# Mutational analysis of a minibinder against the SurA PpiC domain

The target was the PpiC domain of the chaperone SurA from Idiomarina loihiensis.

Target sequence: VQEVKARHILIKPSVILSDNKAKEMLNKYREQIASGEKTFAELAREHSADPGSASRGGDLGWARPNKYAPEFKQKVESIEQDTISEPFSTQFGWHIVEVTG

Starting binder sequence: SSERARERRFGRALERFLAALERGDSAGMERVIREVARREGLMSPRGEREVLALLRQARTKAAKRNLFELFLEYLAEEARR

Modelled complex:
């Protein structure tokens, strides 16, 4: 299995943040990136709940998809490079992801 | 209107929270959360405890600020139901 380079933004639902609100926030980020108002990296640093990548603009580096949660693996294997996914969930919460290499 | 009054209260609460955050005043931040939750009456005691736990888990000033803003948004949404 070949490695992919990916970045993501994670939003974790909680008592004050529903699944629907998490999806809404992620879709807003997609719109802001598409319009050029914000970059993926800025939004990841500001909002991502993943401590392992947030400070690196969401960058997960090069990795084999097998190390990711099943839904994340499927998404990185199916999405076109340089395309930001729709929101999807894993056991960790809600994500958007982009394959950058 | 009651919505405008709530917006003013939330604006002042945000200012107080951010001041406590800048000082590193954890007790002050928690106090603001408790006071807002109890004044608005839209969150159970368990919900309040869970928000305070989330604040303690947040490791950066940005994360703490984002949490408080989400908390205010949640209360505003509950008020509209």
């Amino acid at each position: 299995v070949q490695e992919v380079k990916a970045r993501h933004i994670l939003i974790k639902p909680s008592v004050i943040l529903s699944d629907n609100k998490a999806k809404e926030m992620l879709n807003k980020y997609r719109e802001q990136i598409a319009s050029g108002e914000k970059t993926f990296a800025e939004l990841a640093r500001e909002h991502s709940a993943d401590p392992g990548s947030a400070s690196r603009g969401g960058d997960l580096g090069w990795a084999r998809p097998n190390k990711y949660a099943p839904e994340f693996k499927q998404k990185v294997e199916s999405i076109e490079q340089d395309t930001i996914s729709e929101p999807f969930s894993t056991q960790f919460g809600w994500h958007i992801v982009e394959v950058t290499g | 209107s009651s919505e405008r009054a709530r917006e003013r209260r939330f604006g002042r609460a945000l200012e107080r929270f951010l001041a406590a955050l800048e000082r590193g005043d954890s007790a002050g931040m928690e106090r603001v959360i408790r006071e807002v939750a109890r004044r608005e009456g839209l969150m159970s005691p368990r919900g309040e405890r869970e928000v305070l736990a989330l604040l303690r888990q947040a490791r950066t000033k940005a994360a703490k600020r984002n949490l408080f803003e989400l908390f205010l948004e949640y209360l505003a949404e509950e008020a509209r139901r």

All structures and binding outcomes described here were computed, not measured experimentally.

## 1. Val51Trp and Leu67Val

Val51Trp with Leu67Val was expected to weaken binding greatly relative to the starting design, which served as the reference. Binder Val51 (helix 3) had grazed target Val15 and Ile16, and binder Leu67 (helix 4) had grazed Ile16. The mutant could not be placed reliably on the target. Tryptophan may have been too bulky, but its effect was not isolated.

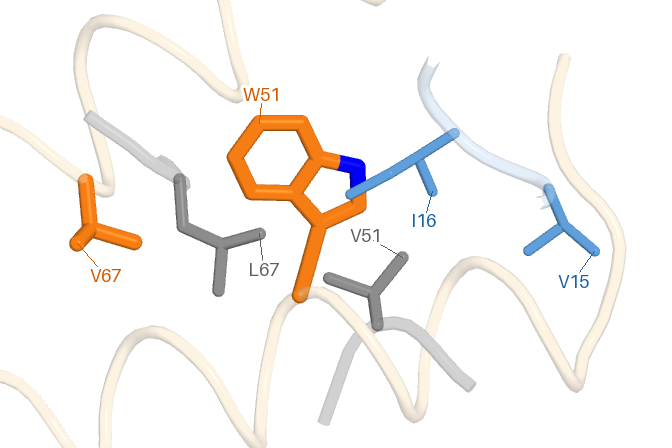
Val51Trp and Leu67Val near target Val15 and Ile16, with old side chains gray, new ones orange and target residues blue. Throughout, dashed lines are the polar contacts of just the one model drawn; the text counts only contacts that most of the models share.

## 2. Gly47Asn, Leu67Ile and Phe71Leu

Mutant Gly47Asn/Leu67Ile/Phe71Leu was annotated as roughly preserving predicted affinity. Binder Asn47 (helix 3) packed against target Val15 and binder Leu71 (helix 4) against target Ile16, firming up marginal contacts, while Ile67 stayed peripheral. Binder Leu54 and Leu70 also settled against Ile16. The contacts did not explain why this extra packing brought no benefit, and the reference was kept.

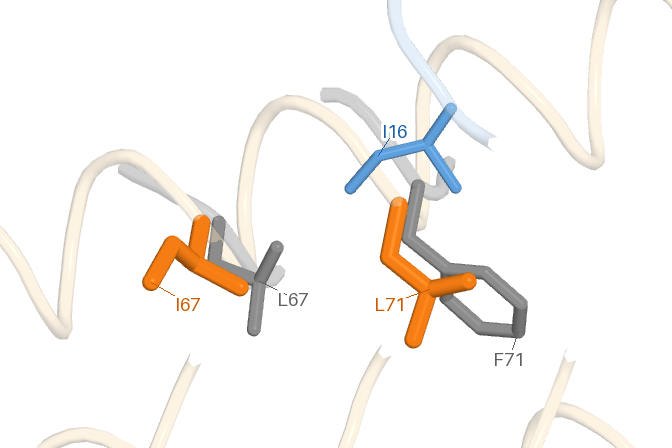
Phe71Leu and Leu67Ile beside target Ile16.

## 3. Arg59Pro

When Arg59Pro was tried, modelled binding dropped. Arg59, in the binder loop between helices 3 and 4, had no stable partner, whereas proline lay against target Ala49, Pro51 and Ala54. Binder Glu50 and Thr60 gained hydrogen bonds to the target backbone at Val15 and Arg45, respectively, and binder Ala62 met target Glu46. However, binder Leu70 lost its hydrophobic contact with target Leu17, which may have outweighed these gains.

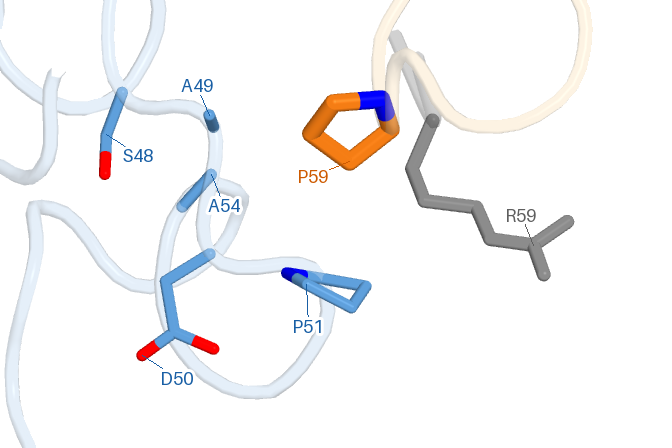
Arg59Pro near target Ala49, Pro51 and Ala54, with the old binder superimposed on the new pose.

## 4. Glu50Met and Asn66Ala

Glu50Met with Asn66Ala was expected to weaken binding severely. In the reference, binder Glu50 (helix 3) rested on target Val15, and binder Asn66 (helix 4) hydrogen-bonded to the backbone of target Glu46. No dependable complex emerged for the mutant. An alanine side chain cannot form that bond, and methionine removes a charge, so either mutation could have contributed.

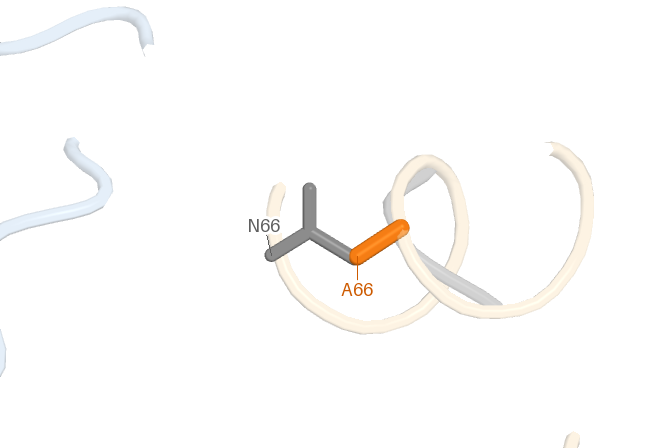
Asn66Ala, with the old binder superimposed on the new pose and no target residue near enough to draw.

## 5. Met43Leu and Arg59Pro

Mutant Met43Leu/Arg59Pro was classed as lowering predicted affinity. Binder loop residue 43 exchanged a faint contact with target Ile16 for one with Val15, and Pro59 packed against target Ala49 and Pro51. Binder Thr60 and Ala62 again engaged target Arg45 and Glu46, while binder Val51 closed on Ile16. Binder Leu70 kept its contact with target Leu17 this time, so that loss could not explain both proline results.

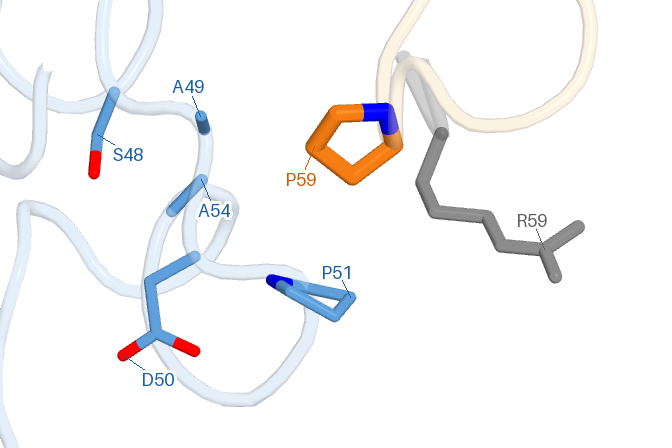
Arg59Pro near target Ala49, Pro51 and Ala54, with the old binder overlaid on the new pose.

## 6. Ala63Leu

With Ala63Leu, modelled binding held about steady. Binder Ala63 (helix 4) had made no lasting contact, but the longer leucine reached target Glu46 and His47. Binder Ala62 and Leu70 gained packing against target Glu46 and Lys21, respectively, while binder Asn66 lost its hydrogen bond to the Glu46 backbone. These changes may have cancelled out, and the reference was unchanged.

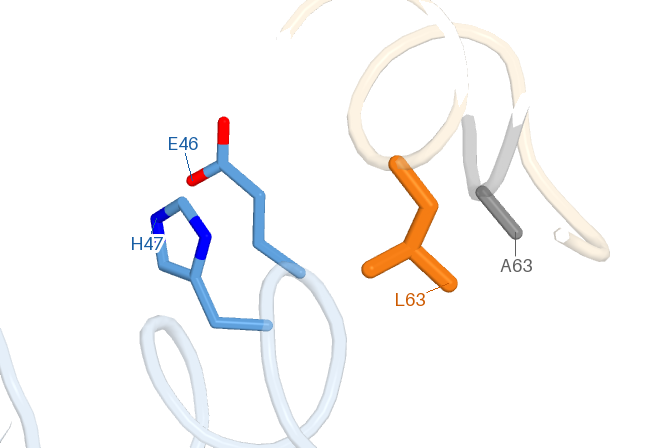
Ala63Leu beside target Glu46 and His47.

## 7. Gly47Ala, Gln57Glu and Ala63Leu

Gly47Ala, Gln57Glu and Ala63Leu together were expected to weaken binding. On binder helix 3, residue 47 still only skimmed target Val15, and residue 57 still lacked a partner. Leu63 lay loosely by target His47, Ser48 and Ala49. Binder Val51, Ala62 and Asn66 all gained packing, so the contacts offered no clear cause for the decline.

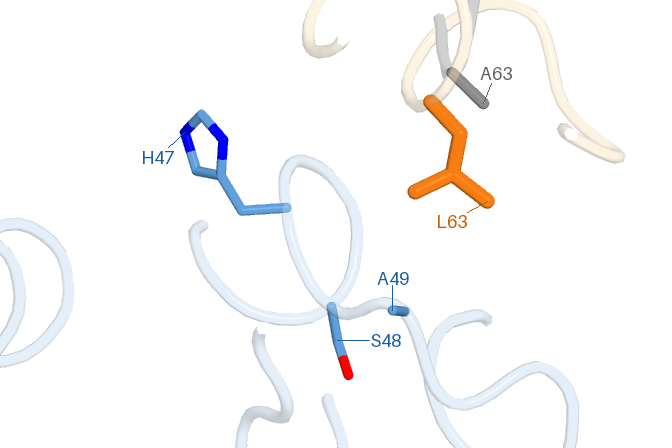
Ala63Leu near target His47, Ser48 and Ala49.

## 8. Leu70Arg and Tyr74Arg

Mutant Leu70Arg/Tyr74Arg was annotated as sharply lowering predicted affinity. On binder helix 4, Leu70 had covered target Leu17 and Met25, and Tyr74 had covered target Ile16. The mutant had no well-defined binding position. Charged side chains are costly to bury, and the arginines probably suited this hydrophobic patch poorly.

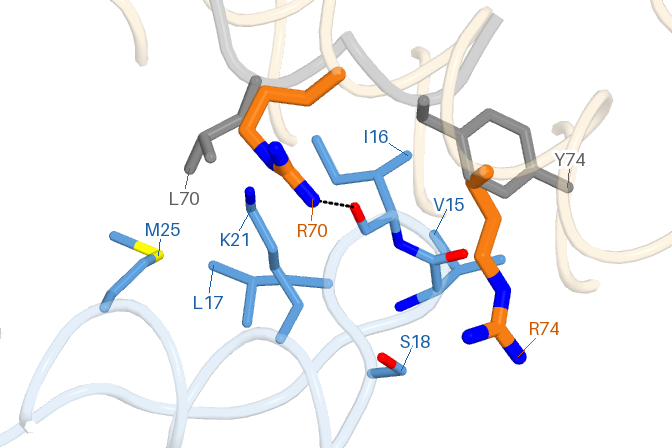
Leu70Arg and Tyr74Arg with target residues including Ile16, Leu17, Lys21 and Met25.

## 9. Val51Tyr and Asn66His

When Val51Tyr and Asn66His were tried, modelled binding fell steeply. Binder Val51 had sat at the edge of target Val15 and Ile16, and Asn66 had bonded to the backbone of target Glu46. The new contacts could not be established. As with tryptophan, an aromatic ring at position 51 may have crowded the target loop, although histidine could share responsibility.

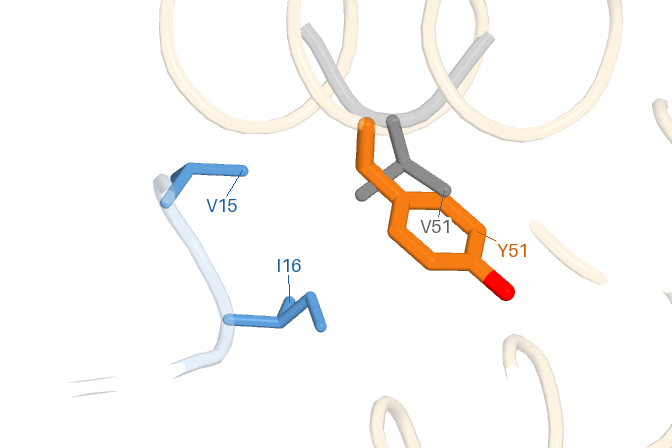
Val51Tyr near target Val15 and Ile16.

## 10. Glu50Met and Leu67Val

Glu50Met with Leu67Val was expected to weaken binding. The mutations replaced binder residues that had packed against target Val15 and brushed target Ile16, respectively, and the resulting orientation was uncertain. Each had already appeared in an unfavorable pair, but neither had been tested alone, leaving the cause unresolved.

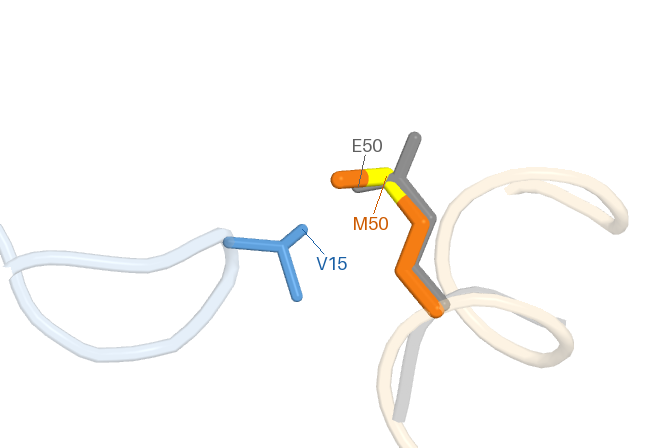
Glu50Met beside target Val15.

## 11. Glu50Leu, Val51Gly and Leu54His

Mutant Glu50Leu/Val51Gly/Leu54His was classed as greatly lowering predicted affinity. The original residues formed the face of binder helix 3 nearest target Ser14, Val15 and Ile16, and the mutant yielded no reliable complex. Reshaping this face may have spoiled the fit, and the flexible glycine could also have destabilized the helix.

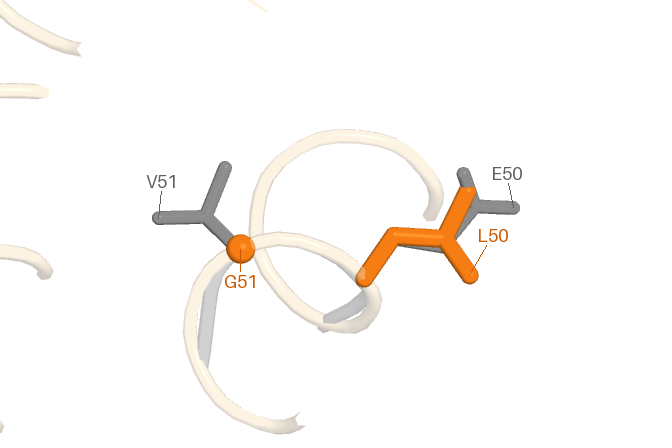
Glu50Leu and Val51Gly, with the old binder overlaid on the new pose and no target residue within drawing range.

## 12. Met43Glu and Thr60Ser

With Met43Glu and Thr60Ser, both in binder loops, modelled binding dropped. Residue 43 lost its slight contact with target Ile16, and the previously unengaged residue 60 just reached target Glu46. The binder shifted, bringing its Arg46 onto target Val15 and its Val51 and Leu54 onto Ile16. Binder Asn66 lost its bond to the Glu46 backbone, a possible cost of the shift.

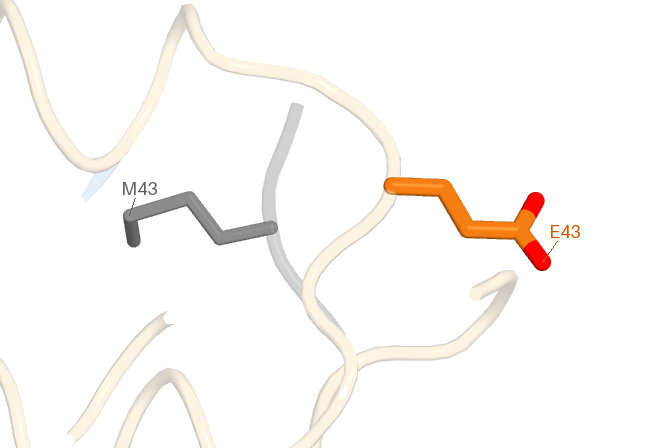
Met43Glu, with the old binder superimposed on the new pose and no target residue close enough to show.

## 13. Val51Ile and Phe71Tyr

Val51Ile with Phe71Tyr was expected to weaken binding, though with some doubt. The larger binder side chains tightened marginal contacts, Ile51 with target Val15 and Ile16, and Tyr71 with Ile16. Binder Ala62 and Leu70 also gained packing. Binder Asn66, however, traded its hydrogen bond to target Glu46 for packing against His47, which may have offset the gains.

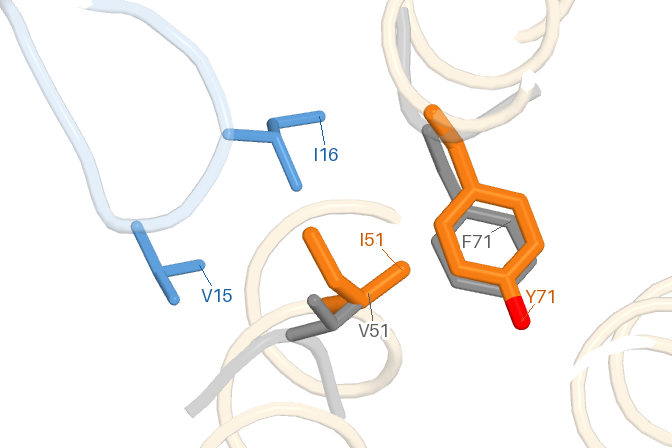
Val51Ile and Phe71Tyr beside target Val15 and Ile16.

## 14. Glu50Tyr and Leu70Met

Mutant Glu50Tyr/Leu70Met was annotated as strongly lowering predicted affinity. Binder Glu50 had lain against target Val15, and binder Leu70 against target Leu17 and Met25, but the mutant could not be positioned with confidence. A bulky ring and a more flexible side chain may have disturbed the fit of helices 3 and 4 at once.

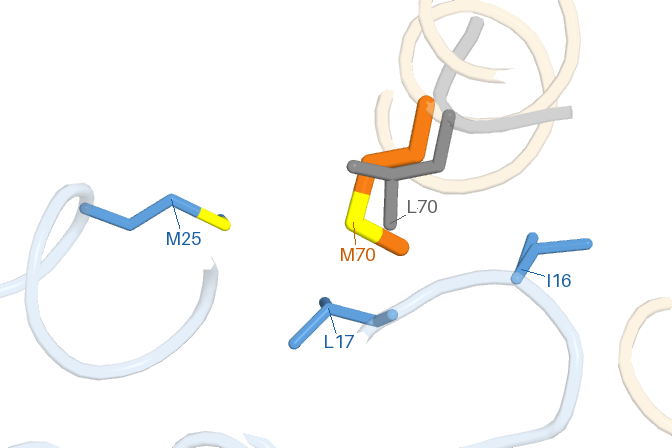
Leu70Met near target Ile16, Leu17 and Met25.

## 15. Arg59Pro and Ala63Leu

When Arg59Pro and Ala63Leu were tried together, modelled binding rose greatly, and this mutant became the reference. Neither original residue had held a stable contact. Now Pro59 packed against target Ala49, Pro51 and Ala54, and Leu63 against target His47 and Ala49. Binder Glu50 gained contact with target Ser14 and a hydrogen bond to the Val15 backbone, and binder Leu54 settled on target Ile16. The salt bridge from binder Glu73 to target Lys21 was lost.

Alone, Arg59Pro had been unfavorable and Ala63Leu neutral, so the benefit required both. The pair plausibly formed a continuous nonpolar surface around target Ala49.

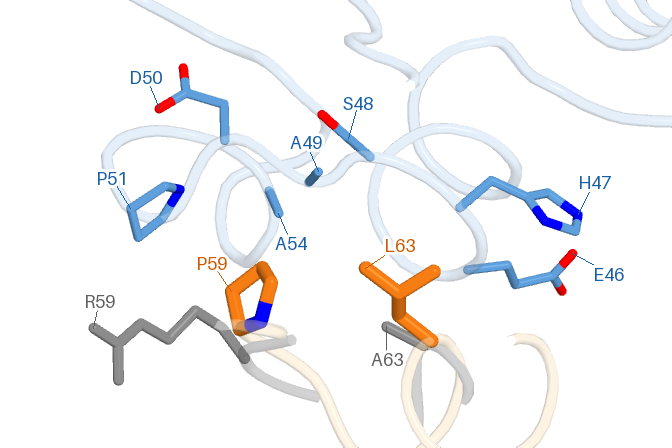
Arg59Pro and Ala63Leu near target His47, Ala49, Pro51 and Ala54, with the old binder overlaid on the new pose.

## 16. Phe10Tyr, Leu18Val and Gln57Glu

Phe10Tyr, Leu18Val and Gln57Glu together were expected to improve binding slightly, and all were carried into the reference. Binder positions 10 and 18 (helix 1) had no steady target contact before or after. Gln57 had only brushed target Lys12, whereas the negatively charged Glu57 formed a salt bridge with it. This was a plausible source of the gain, but it was not isolated, and Glu57 had formed no such bridge in mutant 7.

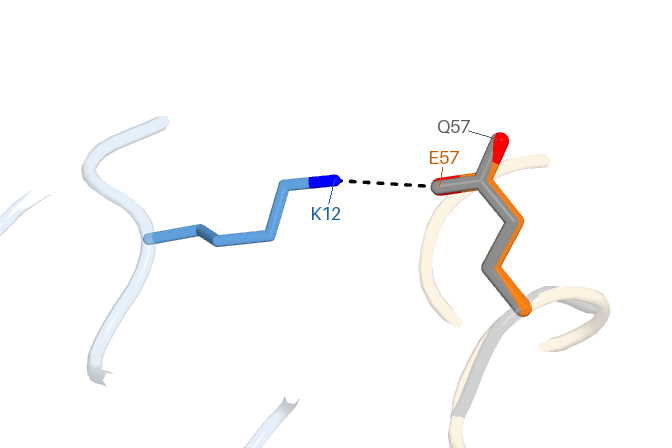
Gln57Glu beside target Lys12.

## 17. Ala27Glu, Gly47Ala and Leu54Glu

Mutant Ala27Glu/Gly47Ala/Leu54Glu was classed as lowering predicted affinity. Binder residue 27 (helix 2) remained outside the interface. Leu54 had packed against target Ser14 and Ile16, but Glu54 retained only Ser14. Binder Ala47 and Val51 gained packing against target Val15 and Ile16, respectively, while binder Glu50 lost its hold on Ser14 and Val15, including the hydrogen bond. That loss may have driven the decline.

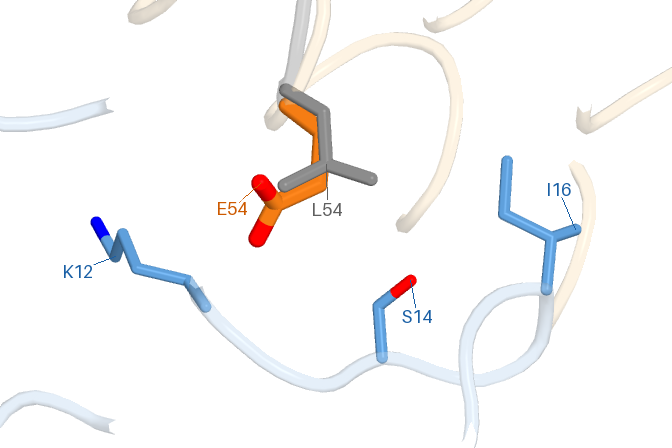
Leu54Glu near target Lys12, Ser14 and Ile16.

## 18. Leu54Gln

With Leu54Gln, modelled binding rose, and the mutation was retained. Where leucine had packed against target Ser14 and Ile16, glutamine hydrogen-bonded to Ser14 and to the backbone of target Lys12. Binder Val51 and Phe71 closed on Ile16, while binder Thr60 lost contact with target Ser55. An amide can donate hydrogen bonds as well as accept them, which may suit this site better than leucine or glutamate, although glutamate was tested only alongside other mutations.

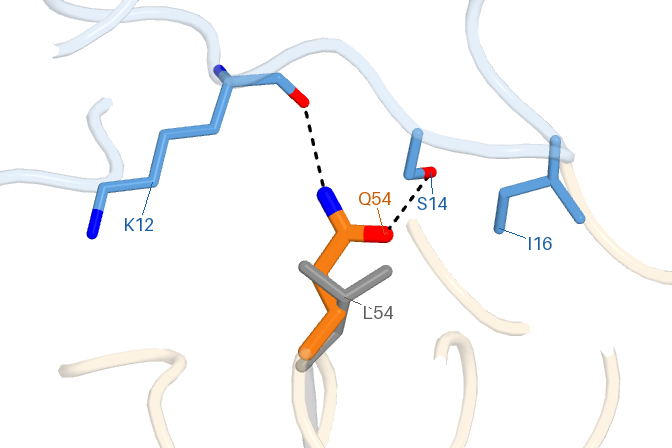
Leu54Gln near target Lys12, Ser14 and Ile16.

## Final design and target preferences

Mutant 18 was the best design, with predicted binding far stronger than at the start. It carried Phe10Tyr, Leu18Val, Leu54Gln, Gln57Glu, Arg59Pro and Ala63Leu.

Final binder sequence: SSERARERRYGRALERFVAALERGDSAGMERVIREVARREGLMSPRGEREVLAQLREAPTKALKRNLFELFLEYLAEEARR

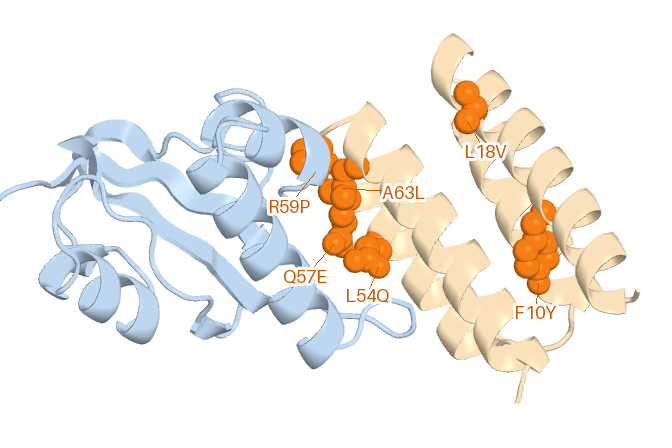
The final complex, with the target pale blue, the binder pale orange and side chains that differ from the start shown as orange spheres.

The predictions favored a binder that engaged two regions of the target. At the first, the hydrophobic target residues Val15, Ile16 and Leu17 were covered by the binder's aliphatic Val51 and Leu70 and aromatic Phe71 and Tyr74. Polar binder side chains bordered this patch: Glu50 bonded to the Val15 backbone, the Gln54 amide to target Ser14 and the Lys12 backbone, and the acidic Glu57 paired with Lys12.

At the second region, the predictions favored proline at binder position 59 together with leucine at 63, packed around target Ala49. Nearby, small polar side chains supplied hydrogen bonds, from binder Thr60 to the backbone of target Arg45 and from binder Asn66 to target His47 and the Glu46 backbone.

The predictions disfavored Pro59 without Leu63. They also disfavored mutants with arginines at binder positions 70 and 74, an aromatic residue or glycine at 51, or a replacement for Glu50 or Asn66, although these were tested only in combinations. Extra packing around target Val15 and Ile16 was not in itself enough to improve predicted binding.